# Redesigning a Minibinder for an SMI1/KNR4 Family Protein, Trial by Trial

The target is an SMI1/KNR4 family protein from Myxococcaceae.

Target sequence: MNKGEIKALLRAREEAAIIAAEKARERRIGEDVMWRGVGLLALQLRELPSFESGHIWDVRTVDGALKLYVSRTNPEKPGYLLPGYSELACDAARLKAFVEQLELTQVATPLLFKGSSWLDGTSYSLVRSDGFDSVTFRWWEKGPAEWEALTSNVMGFIGYLKQQNPSA

Starting binder sequence: SKTLHVVFLDPFEEEVGGRTYYVLIVYFYDLKSKQIHWIEFRLTSKEIFERLRKIYQAELDATFNS

Structure prediction before any mutation:
């Protein structure tokens, strides 16, 4: 590894430390959604564009059935949600199929990562949860090539989620 | 050639609803895309947390000790 690469990694370490401090202040969004008192969180997807309201979709187990909910982020107050937590009407079999697909998706270890995306201002995250333990993957745009199976499946699921209407 | 490196670890505990969680956030930098990505493990098992922390600490050390 050359001197330029070492210098870039040292700068990235400093940037990561800043991001970690900012995440500590903003963790309330994830915790608020996790503890909404509506069943158990099975899976959460976030789509957070830089300058507009984003989406946080929750798949929750409620009385043994999967239910779909959505929250919107407040573009004028970073780290805050707009009011509301709306159930979306969805085909239970389709929802279950997407959840199972993501549960079976393998992600290469960090030791095998490559990435190539130019940032255009959208971050994504996926939370997988069994109600107690959780794992969250966070990436910008396309993410690292090693996560391609995961990120591709997430993007397909987001396409489906955006077509679902509120229950009324 | 390796382009994605562990650059920072953020291990901590948090208490939510009376339950202790052991959290490890692993930050990666991609030398090619110049992007930071991360994985957060939020675990109820301290044993699993300590095993993961040891693995990723070794990766972090390798990033800056080569």
């Amino acid at each position: 590894m050359n001197k330029g690469e070492i210098k870039a990694l040292l700068r990235a370490r400093e940037e990561a430390a800043i991001i970690a401090a900012e995440k500590a202040r903003e963790r309330r969004i994830g915790e608020d959604v996790m503890w909404r008192g509506v069943g158990l969180l099975a899976l959460q997807l976030r789509e957070l564009p830089s300058f507009e309201s984003g989406h946080i979709w929750d798949v929750r187990t409620v009385d043994g059935a999967l239910k779909l909910y959505v929250s919107r982020t407040n573009p004028e107050k970073p780290g805050y949600l707009l009011p509301g937590y709306s159930e979306l009407a969805c085909d239970a079999a389709r929802l279950k199929a997407f959840v199972e697909q993501l549960e079976l998706t393998q992600v290469a270890t960090p030791l095998l990562f490559k990435g190539s995306s130019w940032l255009d201002g959208t971050s994504y995250s996926l939370v997988r949860s069994d109600g107690f333990d959780s794992v969250t993957f966070r990436w910008w745009e396309k993410g690292p090539a090693e996560w391609e199976a995961l990120t591709s499946n997430v993007m397909g699921f987001i396409g489906y989620l955006k077509q679902q209407n509120p229950s009324a | 050639s390796k382009t994605l490196h562990v650059v920072f670890l953020d291990p901590f505990e948090e208490e939510v609803g009376g339950r202790t969680y052991y959290v490890l956030i692993v930050y990666f930098y991609d030398l090619k895309s110049k992007q930071i990505h991360w994985i957060e493990f939020r675990l109820t098992s301290k044993e699993i947390f300590e095993r993961l922390r040891k693995i990723y600490q070794a990766e972090l050390d390798a990033t800056f000790n080569s």

Every structure here is a computed model, and whether a mutation strengthens, weakens or preserves binding is likewise a computational judgement, not a measurement.

## Trial 1: E14->D

What happens when the acid at binder position 14, on the first strand, is shortened by one carbon? Measured against the current lead, which for now is the starting binder, E14->D is predicted to be neutral, so the lead stays as it was. E14 forms a salt bridge with target R27 while sitting near the like-charged target E31. D14 keeps the negative charge but makes no steady contact with the target, and binder E40 loses its own salt bridge with R27. The shorter side chain may simply reach less far, though the contacts don't explain why these losses cost nothing.

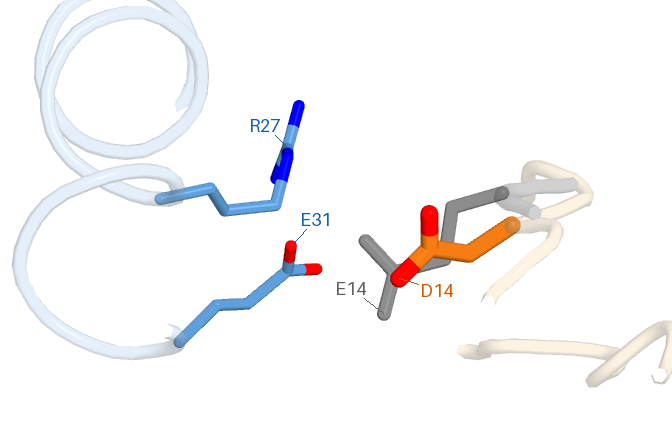
Close-up of E14->D beside target R27 and E31, with the old side chain in gray, the new one in orange and the target's residues in blue. In every panel, a dashed line is a polar contact in that particular model; the text counts only contacts that most of the models share.

## Trial 2: F8->N/D10->K

Can two neighbors on the first strand change character together, an aromatic becoming polar and an acid becoming a base? The pair is predicted to be deleterious, and the current lead is kept. F8 lies against target A16, A17 and A20, and D10 also touches A20. The model places neither N8 nor K10 with confidence, so their new contacts can't be read. A likely reason is that polar asparagine is a poorer partner than phenylalanine for a patch of alanines, but the trial doesn't separate the two mutations.

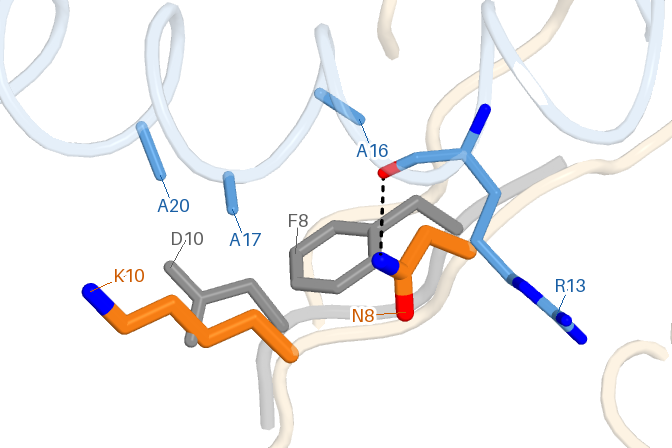
Close-up of F8->N/D10->K with target R13, A16, A17 and A20.

## Trial 3: F41->W

Does a larger aromatic suit position 41, on the binder's third strand? F41->W is predicted to bind about as tightly as the current lead, which therefore remains unchanged. F41 rests against target V135, and so does W41. The one gain is elsewhere, where binder I36 picks up target A12. Since both side chains are aromatic and meet the same valine, it makes sense that little changes.

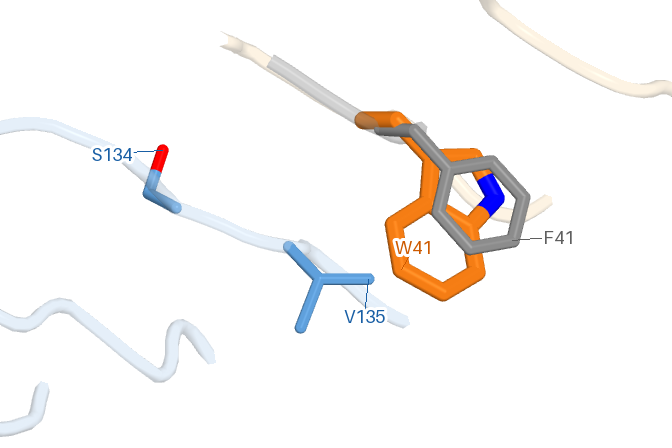
Close-up of F41->W with target S134 and V135.

## Trial 4: F8->Y/Y21->F

What if one hydroxyl is added on the first strand and another removed on the second? Together, F8->Y/Y21->F is predicted to be neutral, and neither mutation is carried forward. Y8 covers the same target alanines as F8 did: A16, A17 and A20. Y21 leans on target W35, whereas F21 loses that contact and only grazes target F132. The unchanged contacts at position 8 fit the flat outcome, as tyrosine is still a large aromatic.

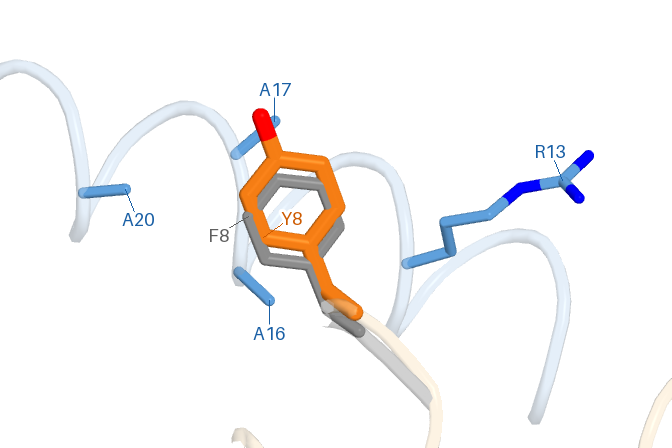
Close-up of F8->Y with target R13, A16, A17 and A20.

## Trial 5: F28->I/Q35->F

How does the binder respond when position 28, on the second strand, swaps an aromatic for a branched aliphatic, while position 35, on the third, swaps an amide for an aromatic? The pair is predicted to improve binding and becomes the current lead. F28 has only marginal contact with target F113, while I28 sits firmly against F113 and W147. Q35 makes slight contact with target S117, W118 and W140; F35 settles onto all three and adds L119. The modelled binder also shifts on the target: the H5 side chain now hydrogen-bonds to the backbone of F113, and V7 trades target A12 and R13 for L111. More greasy surface against the target's aromatics probably helps, but the trial can't say which mutation matters more.

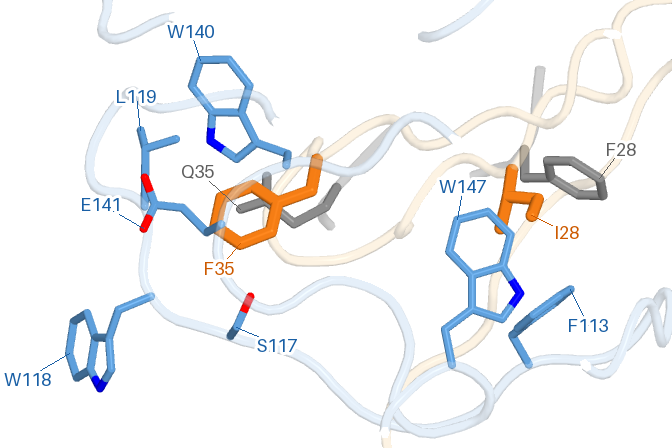
Close-up of F28->I/Q35->F with target F113, S117, W118, L119, W140, E141 and W147.

## Trial 6: F8->Y

With the binder in its new position, what does F8->Y do by itself? It is predicted to be deleterious, so F8 stays in the current lead. F8 has no steady target contact in this lead. Y8 does gain target A16, A17 and A20, but the modelled binder slides as it does so: H5 gives up its hydrogen bond to the F113 backbone, and V7 leaves target L111 for A12 and R13. The local gain may be outweighed by what is lost at the other contacts.

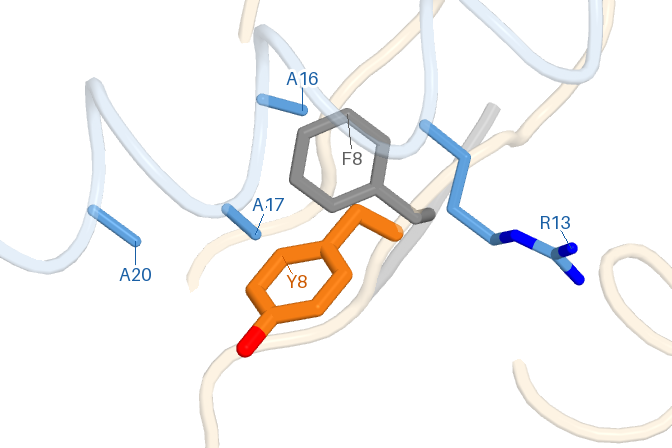
Close-up of F8->Y with target R13, A16, A17 and A20, the old binder laid onto the new pose.

## Trial 7: I48->E

Is a charged residue acceptable at position 48, on the binder's helix, in place of a greasy one? I48->E is predicted to be beneficial and joins the current lead. Neither I48 nor E48 makes steady contact with the target. Away from the mutation, H5 gains contacts with target L111 and L112, including a side-chain hydrogen bond to the backbone of L111. Those gains may contribute, but nothing at position 48 itself explains the result.

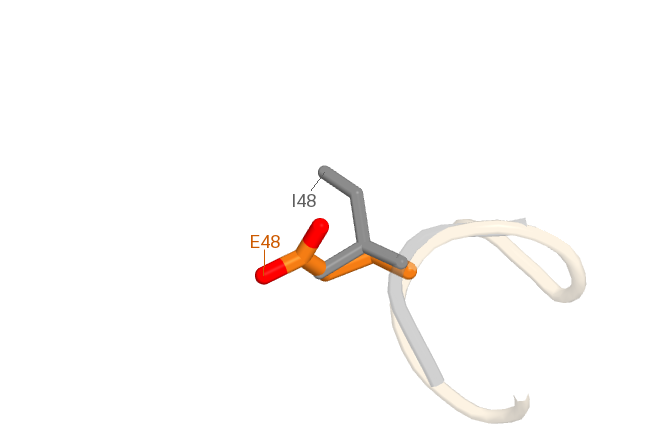
Close-up of I48->E, where no target residue is close enough to be drawn.

## Trial 8: F8->Y/Y27->D

What if F8->Y returns, this time alongside an acid at position 27 on the second strand? The pair is predicted to bind more tightly, and both mutations enter the current lead. Y27 packs against target K23 and hydrogen-bonds to it; D27 stays against K23 and forms a salt bridge instead. Y8, like F8 before it, has no steady target contact. Some contacts do disappear, including H5 with target L111 and I28 with target W147, while helix residues Y56 and F64 gain L111 and L112. Opposite charges at D27 and K23 offer a plausible reason, although Y27->D was never tried alone.

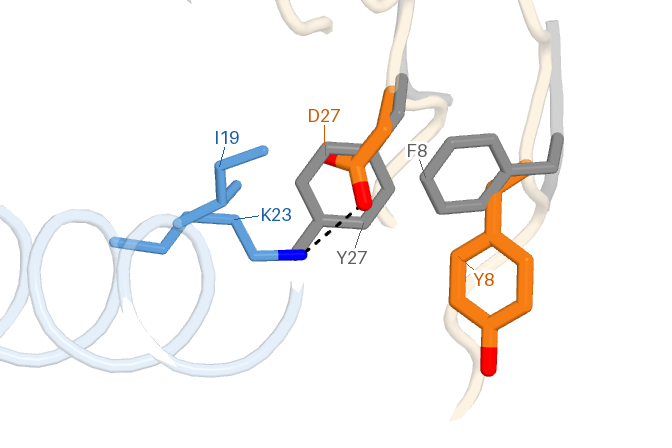
Close-up of F8->Y/Y27->D with target I19 and K23.

## Trial 9: I25->P/F64->Y

Can the second strand take a proline at position 25 while the helix takes a tyrosine at position 64? The combination is predicted to impair binding, and the current lead holds. I25 packs against target K23, which P25 hardly reaches. F64 covers target L112, but Y64 has no steady contact. D10 also loses its salt bridge with K23. Proline generally fits poorly within a strand, which may be part of the cause, but the two mutations can't be judged separately.

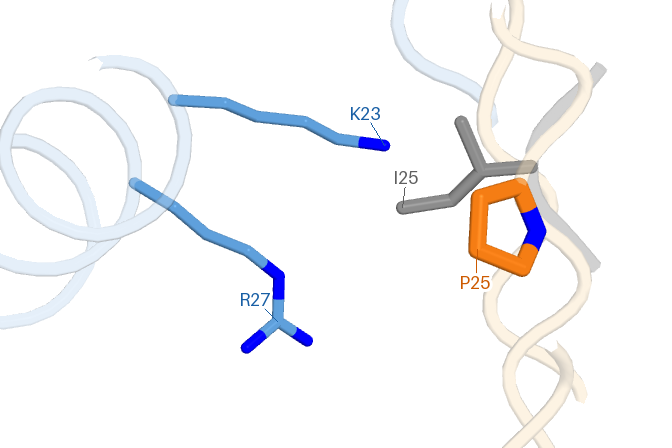
Close-up of I25->P with target K23 and R27.

## Trial 10: F35->Q

What does the aromatic at position 35 contribute when it alone is turned back to glutamine? F35->Q is predicted to be strongly deleterious, so the current lead keeps F35. Both side chains touch target W140, yet with Q35 the modelled binder shifts. H5 loses its hydrogen bond to the F113 backbone, V7 leaves target L111, and D27 no longer packs on K23. Glutamine is polar and lacks an aromatic ring, so it is probably a weaker partner for the tryptophan.

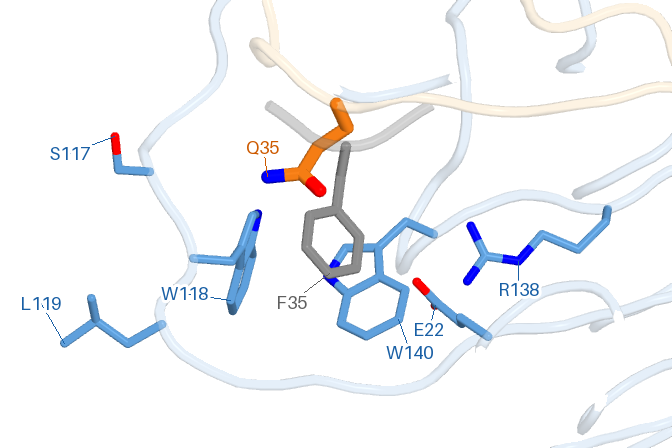
Close-up of F35->Q with target E22, S117, W118, L119, R138 and W140.

## Trial 11: E40->F

Could an aromatic replace the acid at position 40, in the middle of the third strand? E40->F is predicted to bind much more weakly, and E40 is retained. E40 packs on target R27 and forms a salt bridge with it, while its backbone pairs with that of T136. F40 still lies against R27, adds side-chain contact with T136 and keeps the backbone bond, but it has no charge to offer the arginine. That loss is the likeliest local reason, though the binder also shifts and D10 loses its salt bridge with K23.

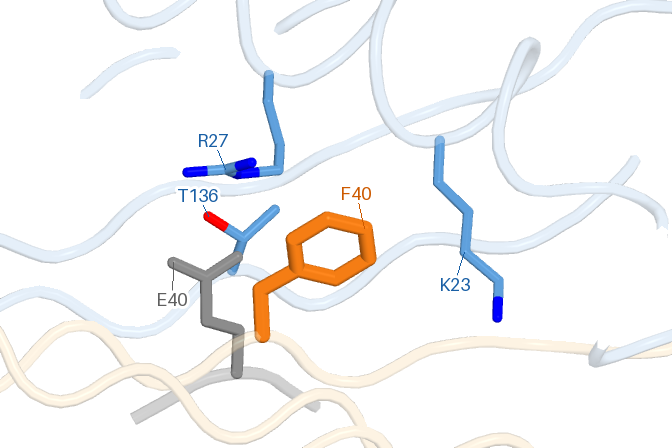
Close-up of E40->F with target K23, R27 and T136.

## Trial 12: Y29->F/L60->H

What follows from removing a hydroxyl on the second strand and placing a histidine on the helix? Y29->F/L60->H is predicted to be deleterious, leaving the current lead as it is. Y29 hydrogen-bonds to target E15 and packs on I19; F29 keeps I19 and adds A12, but can't make the hydrogen bond. L60 covers target L111, while H60 finds no steady contact. Either loss could matter, and the trial doesn't tell them apart.

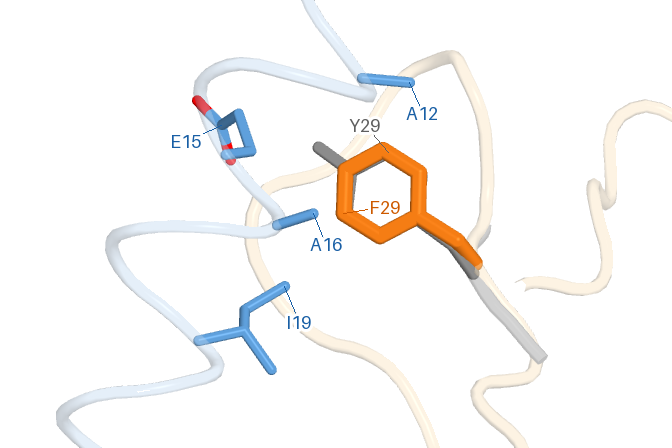
Close-up of Y29->F with target A12, E15, A16 and I19.

## Trial 13: H5->L/E14->L

Can two polar residues on the first strand both become leucine? The pair is predicted to impair binding severely, and neither leucine is kept. The H5 side chain hydrogen-bonds to the backbone of target F113 and packs on that residue; L5 turns to target L9 instead. E14 holds a salt bridge with target R27, but L14 only brushes E31. The binder shifts too, and D10 and D27 lose their contacts with K23. Leucine can supply neither the hydrogen bond nor the charge, which suggests a reason without showing which site matters more.

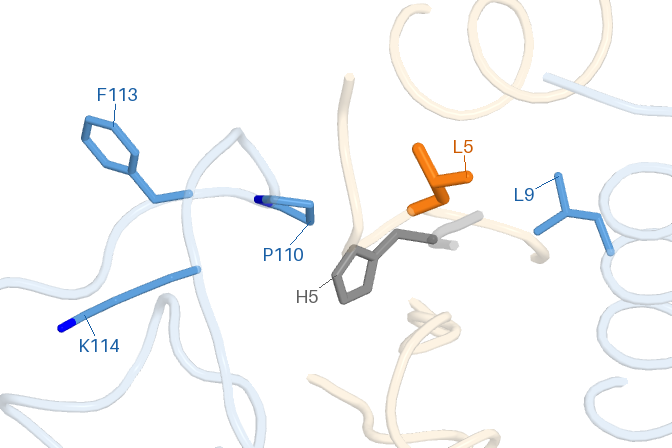
Close-up of H5->L with target L9, P110, F113 and K114.

## Trial 14: E40->Y/L60->Q

Does an aromatic with a hydroxyl do the job at position 40, with glutamine at position 60 on the helix? Together they are predicted to be strongly deleterious, so the current lead stands. Y40 packs on target R27 and T136 and keeps the backbone bond with T136, but the salt bridge to R27 is gone. L60 packs on target L111, whereas Q60 barely meets R13. The missing charge at position 40 is again a plausible cause, but the change at position 60 may add to the damage.

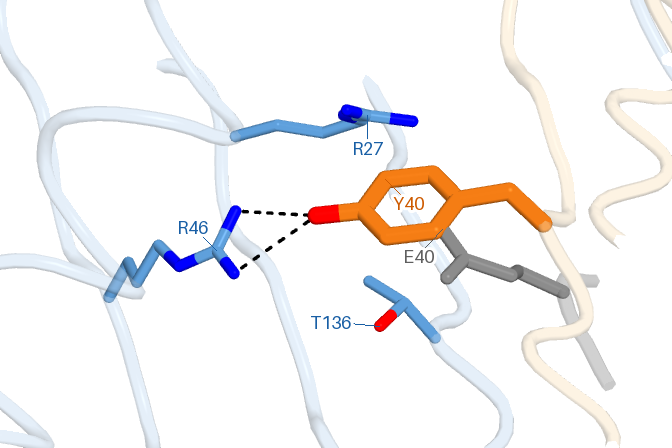
Close-up of E40->Y with target R27, R46 and T136.

## Trial 15: F35->Q/W38->T

What if two aromatics on the third strand give way to smaller, polar residues? F35->Q/W38->T is predicted to bind far more weakly, and both aromatics remain in the current lead. Q35 exchanges target W140 for G115 and S116. W38 spans target K23, E26 and R138; T38 keeps R138 and its backbone bond, and hydrogen-bonds to K23, but loses E26. F35->Q is already predicted to do great harm alone, so the share due to W38->T is unknown.

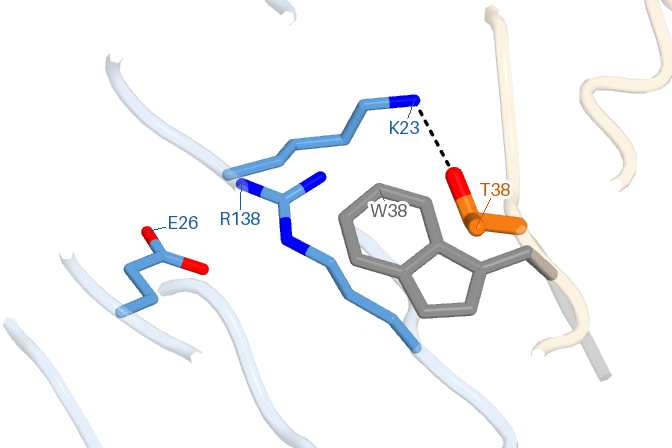
Close-up of W38->T with target K23, E26 and R138.

## Trial 16: E40->H

Might histidine, polar and sometimes positively charged, work at position 40? E40->H is predicted to be strongly deleterious, and the acid stays. H40 still packs on target R27 and keeps the backbone bond with T136, but the salt bridge is lost. With little else changing, the missing negative charge opposite an arginine is the most likely explanation.

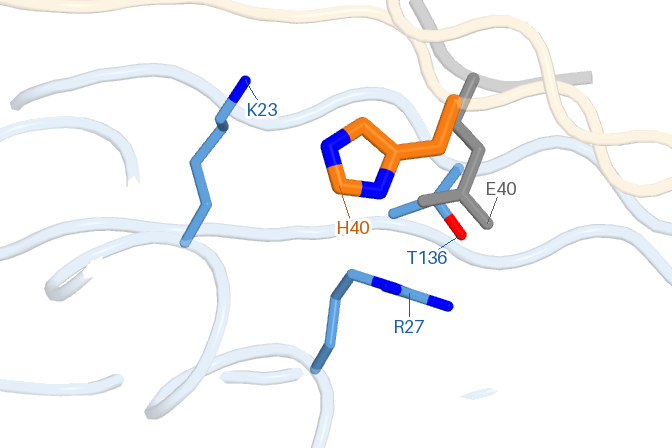
Close-up of E40->H with target K23, R27 and T136.

## Trial 17: I39->T/R42->H

How much do a greasy residue and a basic one matter near the end of the third strand? Replacing both is predicted to weaken binding greatly, so I39 and R42 are kept. I39 touches target T109, F137 and W147, of which T39 retains only F137. R42 makes a salt bridge with target E31 despite lying near the like-charged R27; H42 loses that bridge but keeps its backbone bond with S134. Threonine's smaller, more polar side chain probably covers less of the greasy surface, though R42->H may be just as costly.

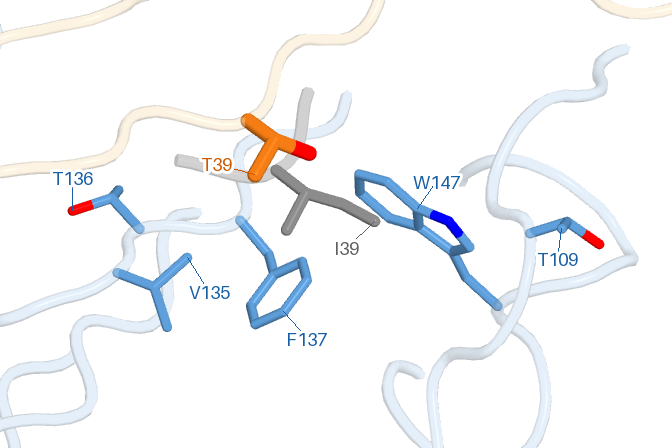
Close-up of I39->T with target T109, V135, T136, F137 and W147.

## Trial 18: F35->Y/E48->R

Will tyrosine serve at position 35 while the helix residue at position 48 reverses its charge? The pair is predicted to be neutral, and the current lead is unchanged. Y35 packs on target S117, W118, L119 and W140, and hydrogen-bonds to the backbone of L119. E48 sits near the like-charged target D133, with which R48 forms a salt bridge. The contacts look richer, yet no gain is predicted, and they don't explain why. Tyrosine does at least preserve the aromatic ring at position 35.

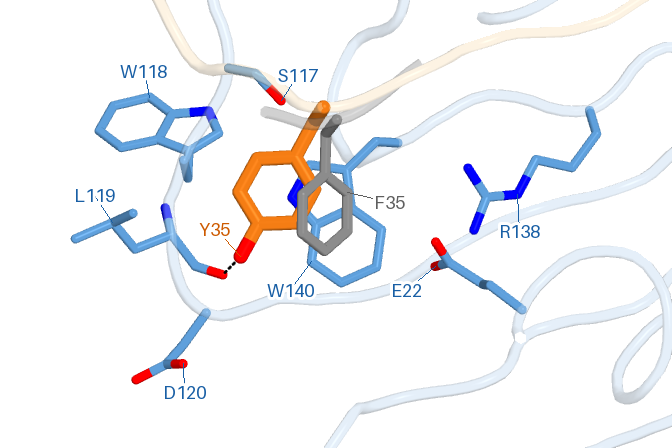
Close-up of F35->Y with target E22, S117, W118, L119, D120, R138 and W140.

The overall best is therefore the lead from trial 8, carrying F8->Y, Y27->D, F28->I, Q35->F and I48->E. It is predicted to bind far more tightly than the starting binder.

Final binder sequence: SKTLHVVYLDPFEEEVGGRTYYVLIVDIYDLKSKFIHWIEFRLTSKEEFERLRKIYQAELDATFNS

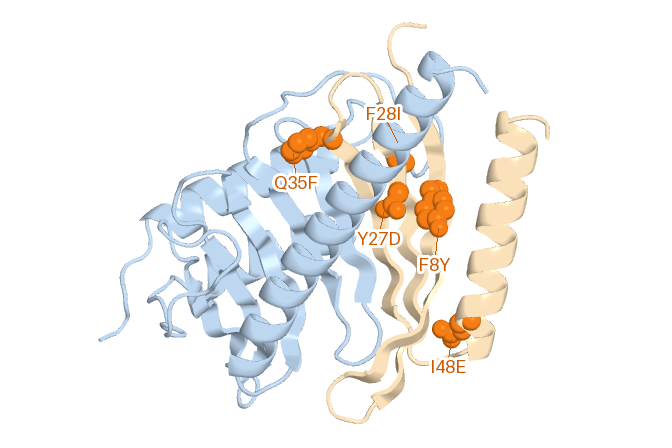
The whole final complex, with the target in pale blue, the binder in pale orange and the side chains that differ from the start as orange spheres.

## What this target wants from a binder

The predictions favor a third strand that combines aromatic and acidic side chains. Position 35 wants an aromatic ring near target W140: glutamine is predicted to cost a great deal, while tyrosine, tested alongside E48->R, holds level with phenylalanine. Position 40 wants a negative charge facing target R27, since phenylalanine and histidine are each predicted to do great harm alone, as is tyrosine in a pair. Position 41 accepts either phenylalanine or tryptophan against target V135.

Acids also appear to suit the target's other basic spots. D10 and D27 both pair with K23 in the final model, and E14 pairs with R27. The support is less direct here: D10 and Y27 were changed only in pairs, and E14->D is predicted to be neutral in the starting binder.

Other positions call for caution. H5, Y29, W38, I39, R42 and L60 all make contacts that seem worth keeping, but each was replaced only alongside another mutation. Position 8 depends on its setting, with tyrosine predicted to be harmful alone in one lead and acceptable beside D27 in the next. At position 48, glutamate is favored over isoleucine for reasons the contacts don't reveal.

What the predictions advise against, then, is removing the ring at position 35 or the acid at position 40. It also seems prudent not to trade greasy contacts for polar ones, or to put positive charge near K23 and R27. A new local contact is no guarantee of a gain, especially if the whole binder shifts to make it.